# A nanobody against the cation tolerance protein CutA

The surface under review on CutA, a cation tolerance protein from Bacteria candidate phyla, spans parts of two helices, the loops beside them and neighbouring strands. The binder is a 118-residue nanobody. None of these designs has been made or assayed, so every structure and every effect on binding is a computed prediction.

Target sequence: MVFLYITCPTLEEAKKISHELIRQKVAGCVNIAPIQSIYRDNEGAKEVSEFSLFVKTIDSKVQEVEDVARGIHSYKVPCIATFSLHRLNREYKEWLATAMA

Starting nanobody: EVQLVESGGGLVQPGGSLRLSCAASGYTDSITAMGWYRQAPGKGREFVAAINWRGVLLYADSVKGRFTISRDNSKNTVYLQMNSLRAEDTAVYYCAARLEGGRSLDYWGQGTQVTVSS

A model of the two together, with the target as the first chain:
Amino acid sequence: MVFLYITCPTLEEAKKISHELIRQKVAGCVNIAPIQSIYRDNEGAKEVSEFSLFVKTIDSKVQEVEDVARGIHSYKVPCIATFSLHRLNREYKEWLATAMA
Amino acid sequence: EVQLVESGGGLVQPGGSLRLSCAASGYTDSITAMGWYRQAPGKGREFVAAINWRGVLLYADSVKGRFTISRDNSKNTVYLQMNSLRAEDTAVYYCAARLEGGRSLDYWGQGTQVTVSS
């Protein structure tokens, strides 16, 4: 099991990505949260409001998740990071597998 | 630096149509998305529609099937075709643009009023 972390500029884009991931059965669940991002540009530190996605899936679907996200994302260089899980409780793993079947 | 100028707002009867335009000028070659938001009196600013550099279209559920976003070949002007207008569509409509390297909608127009009234 893996999680992917994706950041988006708007809730609407985050939802479009999430719904497409669920529709294609390449993710079992996506959490969306509002975030504040601080980054550097040519004029120094910038603060912006964004949205984070935690995409819950299996290792074999990571490339498909990335492809869906890139195909919708308005950023030309989006953040798409994959995290391997040390442990996930069995009941939740089983639920995710059923949701993606 | 980018400037956005909206046009096409006005007064229209329910069921009517309007076409909004937003022209971007200045440093426009890095625009990665353009879109429309609206704000009704006493309410927060609400997403309406957007188009990104890949040509992906996004719509709020409240306007799907009635509104169509498009852009010209230069990609510096976007349009919002608004059909089957309702009283609840009455708002100030703002154009917005995001540039490459930014992580937010950084540039806003001054807005154009749309009023749907019998």

Numbering runs sequentially along each chain and follows no antibody scheme. All mutations are in the nanobody, and each mutant is compared with the parent, the best design up to that point.

## 1. Position 103

Arginine 103 to lysine changes the shape of a positive side chain in CDR3. The starting design has no reliable placement on CutA, so the arginine has no known partners. The mutation is predicted to be neutral, and the parent stays. Placement remains uncertain; keeping the charge may explain why little changes.

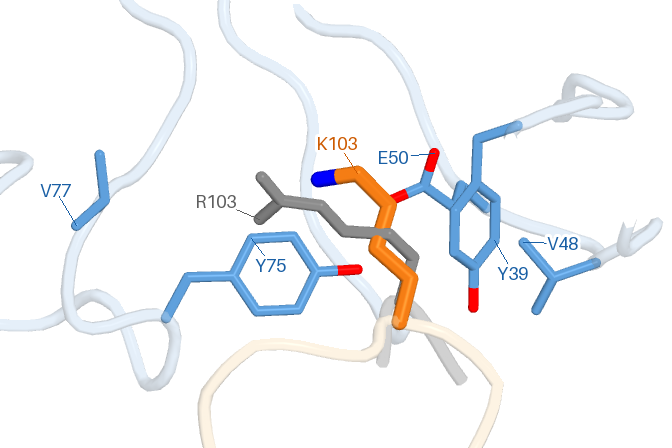
Arginine 103 to lysine, with the old side chain gray, the new one orange and target residues, including Tyr39, Val48, Glu50 and Tyr75, blue. Throughout, dashed lines are the polar contacts of just the one model drawn; the text follows the consensus of the predictions, so the two can differ.

## 2. Positions 53 and 101

This mutant combines tryptophan 53 to asparagine in CDR2 with glycine 101 to valine in CDR3, neither with assignable contacts in the parent. The pair is predicted to be deleterious. It removes an aromatic surface and restricts a flexible backbone, but with the pose still unsettled, neither change can be singled out.

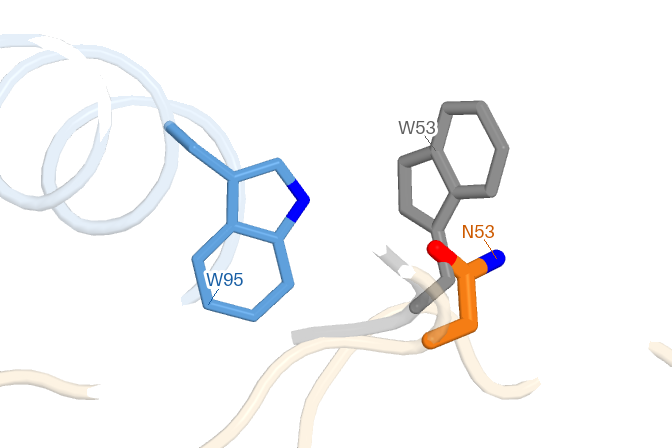
Tryptophan 53 to asparagine with target Trp95, the parent laid onto the mutant's pose.

## 3. Position 52

Asparagine 52 to proline alters a CDR2 residue whose partners are unknown. The prediction is deleterious, and no dependable pose emerges. Proline lacks both the asparagine's amide and a backbone NH, so it may cost hydrogen bonds or distort the loop.

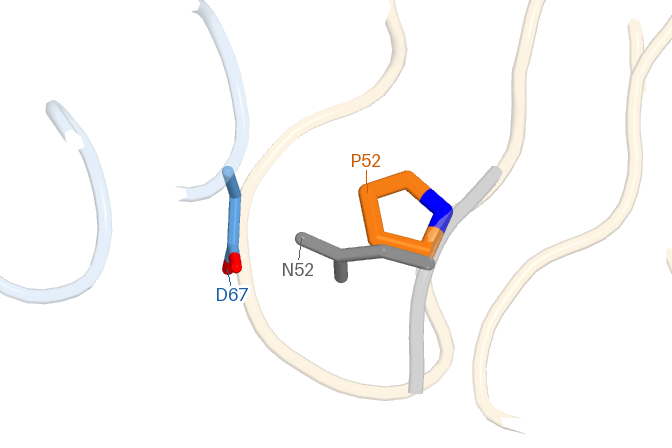
Asparagine 52 to proline with target Asp67, the parent laid onto the mutant's pose.

## 4. Positions 54 and 56

Arginine 54 to tyrosine and valine 56 to aspartate make CDR2 more negative, at positions with no established contacts. Together they are predicted to be deleterious. The mutant cannot be placed reliably either, which leaves the cause open.

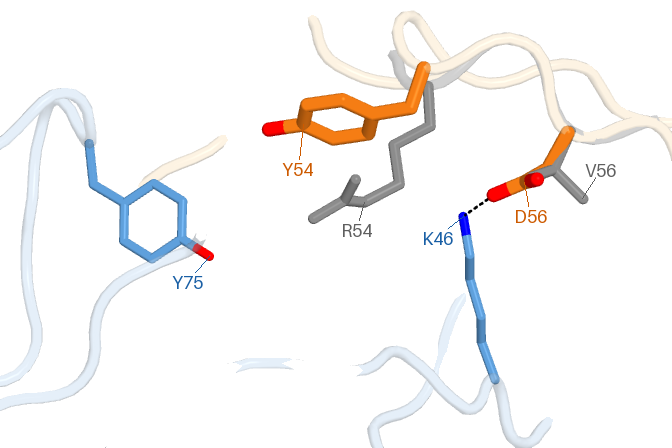
Arginine 54 to tyrosine and valine 56 to aspartate with target Lys46 and Tyr75, the parent laid onto the mutant's pose.

## 5. Positions 33 and 56

Alanine 33 to asparagine in CDR1 accompanies valine 56 to leucine; what either old residue touches is uncertain. A deleterious effect is predicted. Both side chains grow, so crowding is conceivable, though there is no trustworthy pose to show it.

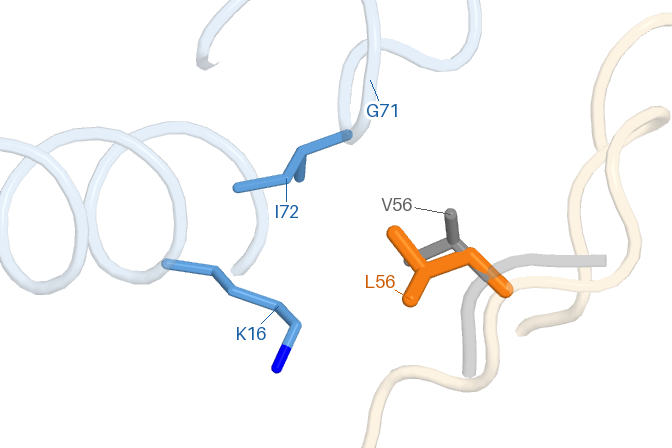
Valine 56 to leucine with target Lys16, Gly71 and Ile72.

## 6. Positions 58 and 104

The mutations are leucine 58 to proline in CDR2 and serine 104 to alanine in CDR3, again without known contacts. This combination is predicted to be deleterious, and its placement stays unresolved. Proline could disturb the backbone, but the lost hydroxyl may also matter.

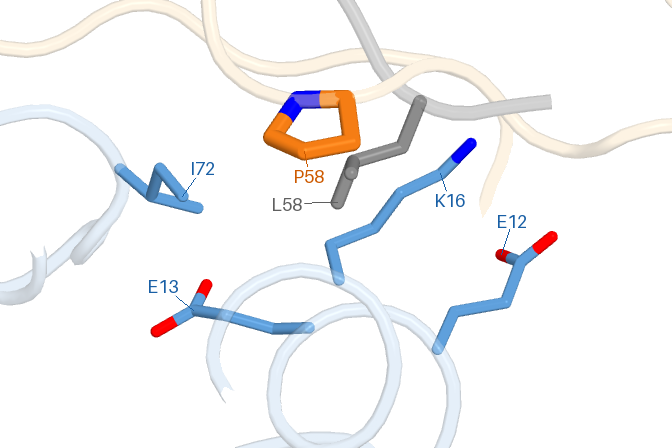
Leucine 58 to proline with target Glu12, Glu13, Lys16 and Ile72.

## 7. Positions 52, 57 and 58

CDR2, still without defined partners, receives asparagine 52 to threonine, leucine 57 to histidine and leucine 58 to glutamate. The set is predicted to be deleterious. Two hydrophobic side chains turn polar, but no credible interface appears to explain the result.

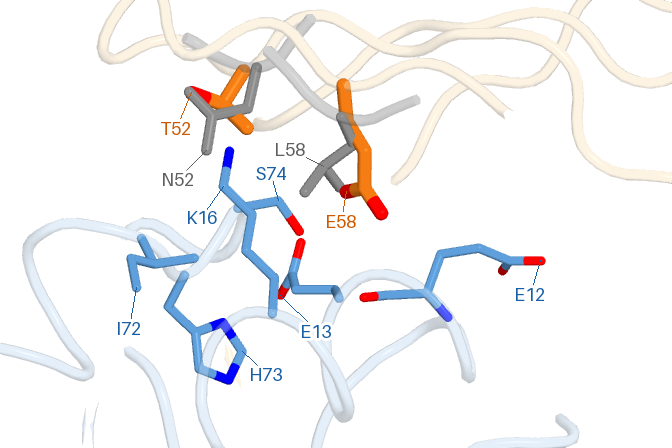
Asparagine 52 to threonine and leucine 58 to glutamate with target Glu12, Glu13, Lys16 and Ile72 to Ser74.

## 8. Positions 54, 56 and 58

Arginine 54 to glycine, valine 56 to isoleucine and leucine 58 to asparagine alter the same unplaced loop. The predicted effect is deleterious. The pose remains doubtful, so the lost charge cannot be separated from the altered hydrophobic surface.

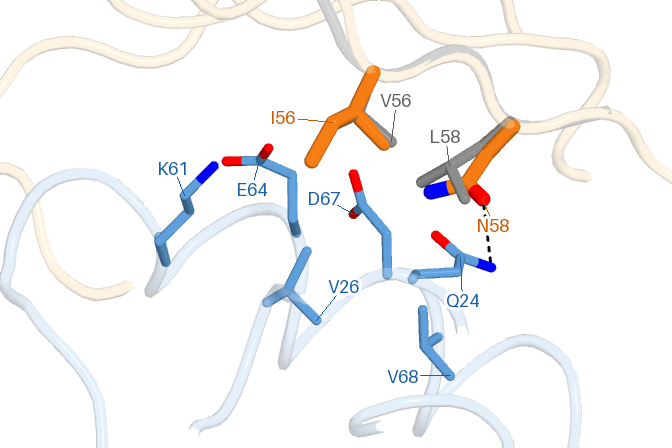
Leucine 58 to asparagine and valine 56 to isoleucine with target residues including Gln24, Val26, Glu64 and Val68, the parent laid onto the mutant's pose.

## 9. Position 52

Asparagine 52 to histidine puts a ring in place of an amide whose contacts are unknown. It is predicted to be deleterious and yields no firm pose. Taken with the proline mutant, this suggests that the asparagine's particular size and hydrogen bonding are useful.

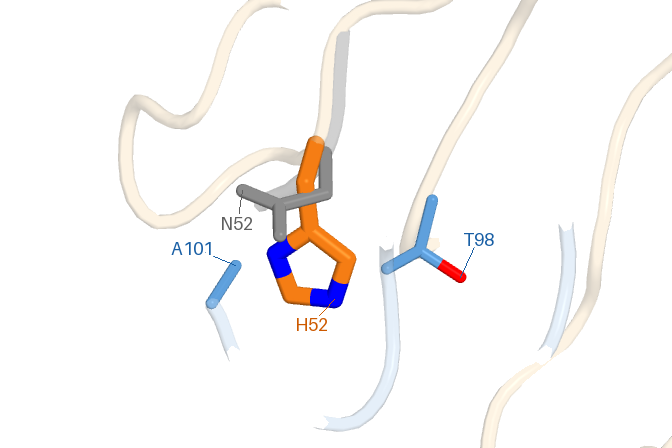
Asparagine 52 to histidine with target Thr98 and Ala101, the parent laid onto the mutant's pose.

## 10. Position 33

Alanine 33 to serine adds a hydroxyl to a CDR1 residue with no identifiable partner. The mutation is predicted to be beneficial, and this mutant becomes the parent. The nanobody now takes a defined position, with Ser33 grazing target Ser74. A small polar group plausibly suits that polar neighbour, although so light a contact does not fully explain the gain.

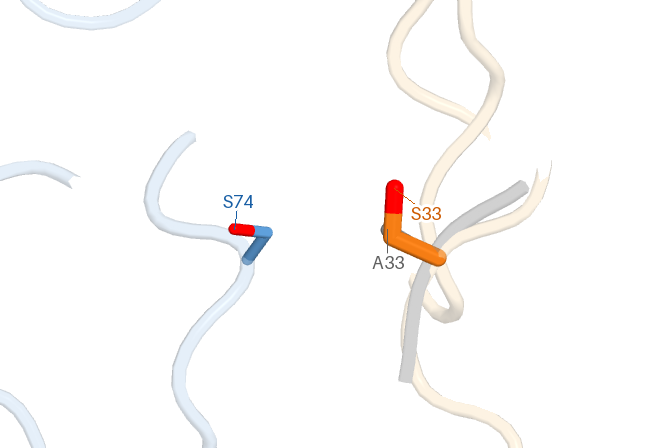
Alanine 33 to serine with target Ser74.

## 11. Positions 58, 103 and 105

Here the mutations are leucine 58 to isoleucine, arginine 103 to lysine and leucine 105 to proline. Leu58 lies against target Glu12, Glu13 and Lys16, Arg103 rests on target Tyr39 and Tyr75, and Leu105 has no lasting contact with CutA.

The combination is predicted to be beneficial, and all three carry forward. Ile58 keeps the same partners, while Lys103 extends its contacts to target Val48 and Glu50, an acid that complements its charge. Pro105 makes no steady contact either. The binder's Leu57 gains a backbone hydrogen bond to target Lys16, and its Ser104 stops packing against target Val48. The lysine's wider reach may help, but it was neutral alone in the starting design, and the credit cannot be divided.

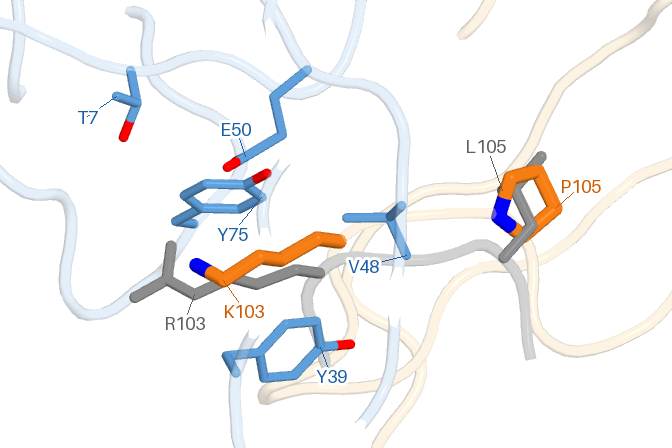
Arginine 103 to lysine and leucine 105 to proline with target Thr7, Tyr39, Val48, Glu50 and Tyr75.

## 12. Position 102

Glycine 102 to phenylalanine adds a large ring where CDR3 just brushes target Tyr39 and Tyr75. This is predicted to be strongly deleterious. The ring makes no more than the same light contacts, and the binder's Arg98 loses its hydrogen bond to target Ser74. The bulk probably shifts the loop without earning any packing in return.

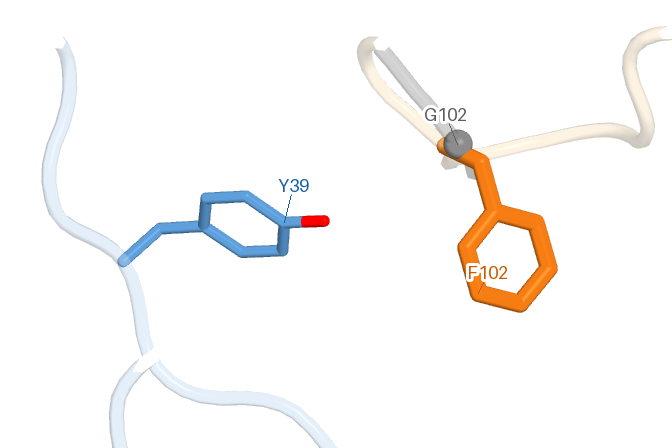
Glycine 102 to phenylalanine with target Tyr39.

## 13. Positions 52, 58 and 59

This mutant carries asparagine 52 to tyrosine, isoleucine 58 to phenylalanine and tyrosine 59 to phenylalanine. Asn52 hydrogen bonds to the backbone of target Ile72 and lies against target Ser74. Ile58 covers target Glu12, Glu13 and Lys16, while Tyr59 only skims that glutamate at position 12.

A strongly deleterious effect is predicted, and the defined pose disappears. The new rings at 52 and 58 may not fit where smaller side chains already sit snugly. Losing Asn52 is a reasonable suspect given its single mutants, but it is not isolated here.

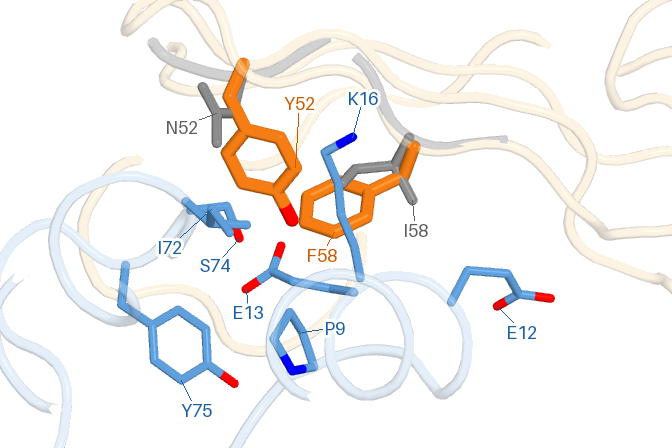
Isoleucine 58 to phenylalanine and asparagine 52 to tyrosine with target residues including Glu12, Glu13, Lys16, Ile72 and Ser74, the mutant laid onto the parent's pose.

## 14. Positions 98, 100 and 102

CDR3 takes arginine 98 to asparagine, glutamate 100 to tryptophan and glycine 102 to phenylalanine. Arg98 packs against target Pro9 and hydrogen bonds to target Ser74. Glu100 forms a salt bridge with target Lys76, and Gly102 lightly touches target Tyr39 and Tyr75.

The mutant is predicted to be strongly deleterious and has no reliable placement. Shortening the arginine and removing the acid likely sacrifice two polar anchors. However, Phe102 is very costly by itself, so the effect of the other two is unknown.

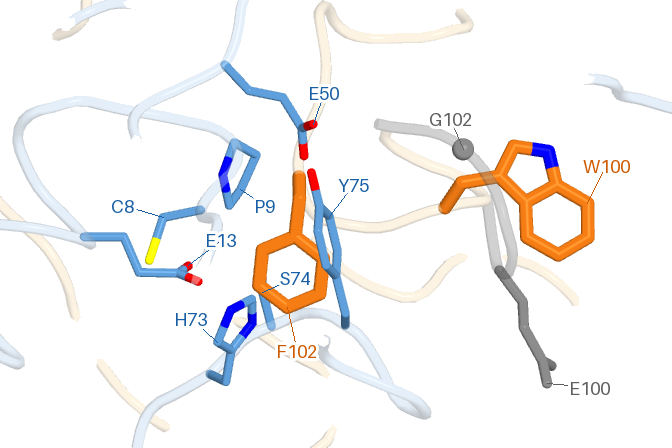
Glycine 102 to phenylalanine and glutamate 100 to tryptophan with target residues including Pro9, Glu50, Ser74 and Tyr75, the mutant laid onto the parent's pose.

## 15. Positions 98 and 101

Arginine 98 to glutamine is paired with glycine 101 to serine. The arginine engages target Pro9 and Ser74, and the glycine makes glancing contact with target Tyr39.

The prediction for the pair is deleterious. Gln98 only brushes target Pro9 and Tyr75, with no bond to Ser74, and Ser101 adds no new contact. Elsewhere, the binder's Asn52 gains a hydrogen bond to target Ser74, its Arg54 packs against target Arg70, and its Lys103 backbone bonds to target Tyr39. These gains apparently fail to offset the shorter reach at 98, the reduced flexibility at 101, or both.

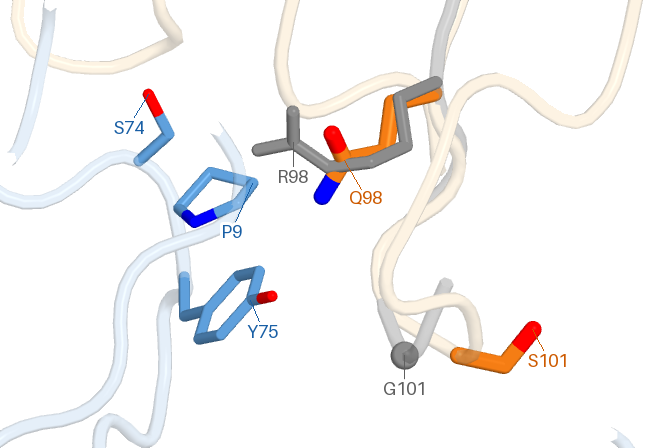
Arginine 98 to glutamine and glycine 101 to serine with target Pro9, Ser74 and Tyr75.

## 16. Positions 32 and 104

Threonine 32 to leucine and serine 104 to threonine enlarge two small residues. Thr32 sits against target Lys76, and Ser104 has only marginal contact with target Val48.

These mutations are predicted to be deleterious. Leu32 still meets Lys76, Thr104 packs against Val48, and the binder's Asn52 gains a hydrogen bond to target Ser74. But the binder's Ile58 leaves target Lys16, while its Arg98 leaves target Pro9 and trades its bond to Ser74 for one to that residue's backbone. The added bulk may nudge the nanobody away from better contacts.

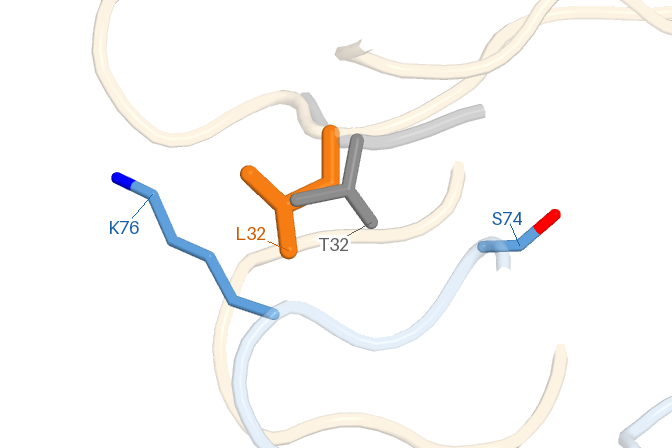
Threonine 32 to leucine with target Ser74 and Lys76.

## 17. Positions 54 and 102

Arginine 54 to lysine comes with glycine 102 to serine. Arg54 hydrogen bonds to the backbone of target Arg70 and rests against target Gly71, while Gly102 grazes target Tyr39 and Tyr75.

The pair is predicted to be beneficial, and both are kept. Lys54 retains the backbone bond but gives up the packing on Gly71, and Ser102 touches the tyrosines as lightly as glycine did. The binder's Lys103 gains a backbone hydrogen bond to target Tyr39, while its Trp53 loses packing against target Ser74. Serine may steady CDR3 while being small enough to fit where phenylalanine does not, though neither mutation is tested alone.

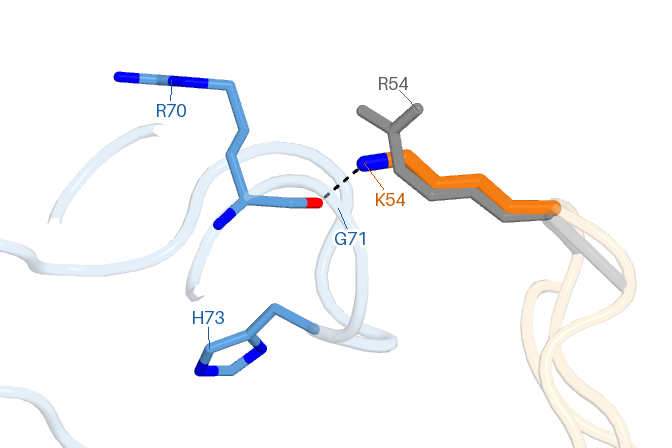
Arginine 54 to lysine with target Arg70, Gly71 and His73.

## What CutA asks of a binder

The best design is mutant 17, which differs from the start by Ser33, Lys54, Ile58, Ser102, Lys103 and Pro105. It is predicted to be far better than the starting nanobody, with moderate confidence in the modelled interface.

Final nanobody: EVQLVESGGGLVQPGGSLRLSCAASGYTDSITSMGWYRQAPGKGREFVAAINWKGVLIYADSVKGRFTISRDNSKNTVYLQMNSLRAEDTAVYYCAARLEGSKSPDYWGQGTQVTVSS

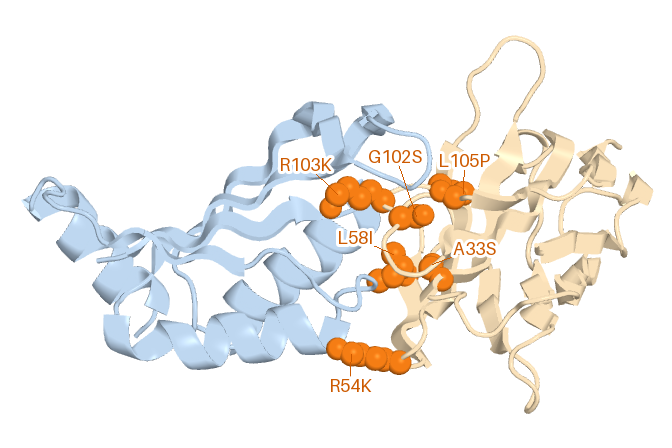
The final complex, with CutA pale blue, the nanobody pale orange and side chains that differ from the start as orange spheres.

The predictions favor hydrogen bonding along the target stretch from Arg70 to Ser74. The binder's Lys54, Asn52 and Trp53 bond to the backbones of target Arg70, Ile72 and Ser74, respectively. Its long Arg98 bonds to both the backbone and side chain of Ser74 and packs against target Tyr75. At binder position 33, a small polar serine is preferred to alanine.

Complementary charges surround this stretch in the model. Binder Glu100 pairs with target Lys76, which binder Thr32 and Trp53 also flank, and framework Asp61 pairs with target Lys15. Binder Lys103 forms a salt bridge with target Glu50 while lying against target Tyr39, Val48 and Tyr75.

Over the target helix carrying Glu12, Glu13 and Lys16, the favored design uses medium-sized aliphatic side chains, Val56 and Ile58, with framework Phe47 against Glu12. These probably cover the carbon stems of the charged residues.

The predictions argue most directly against replacing binder Asn52 and against a bulky ring at 102. With less certainty, because the mutations come in groups, they also disfavor shortening Arg98, putting proline, polar or aromatic residues at 58, and enlarging positions 32, 101 or 104.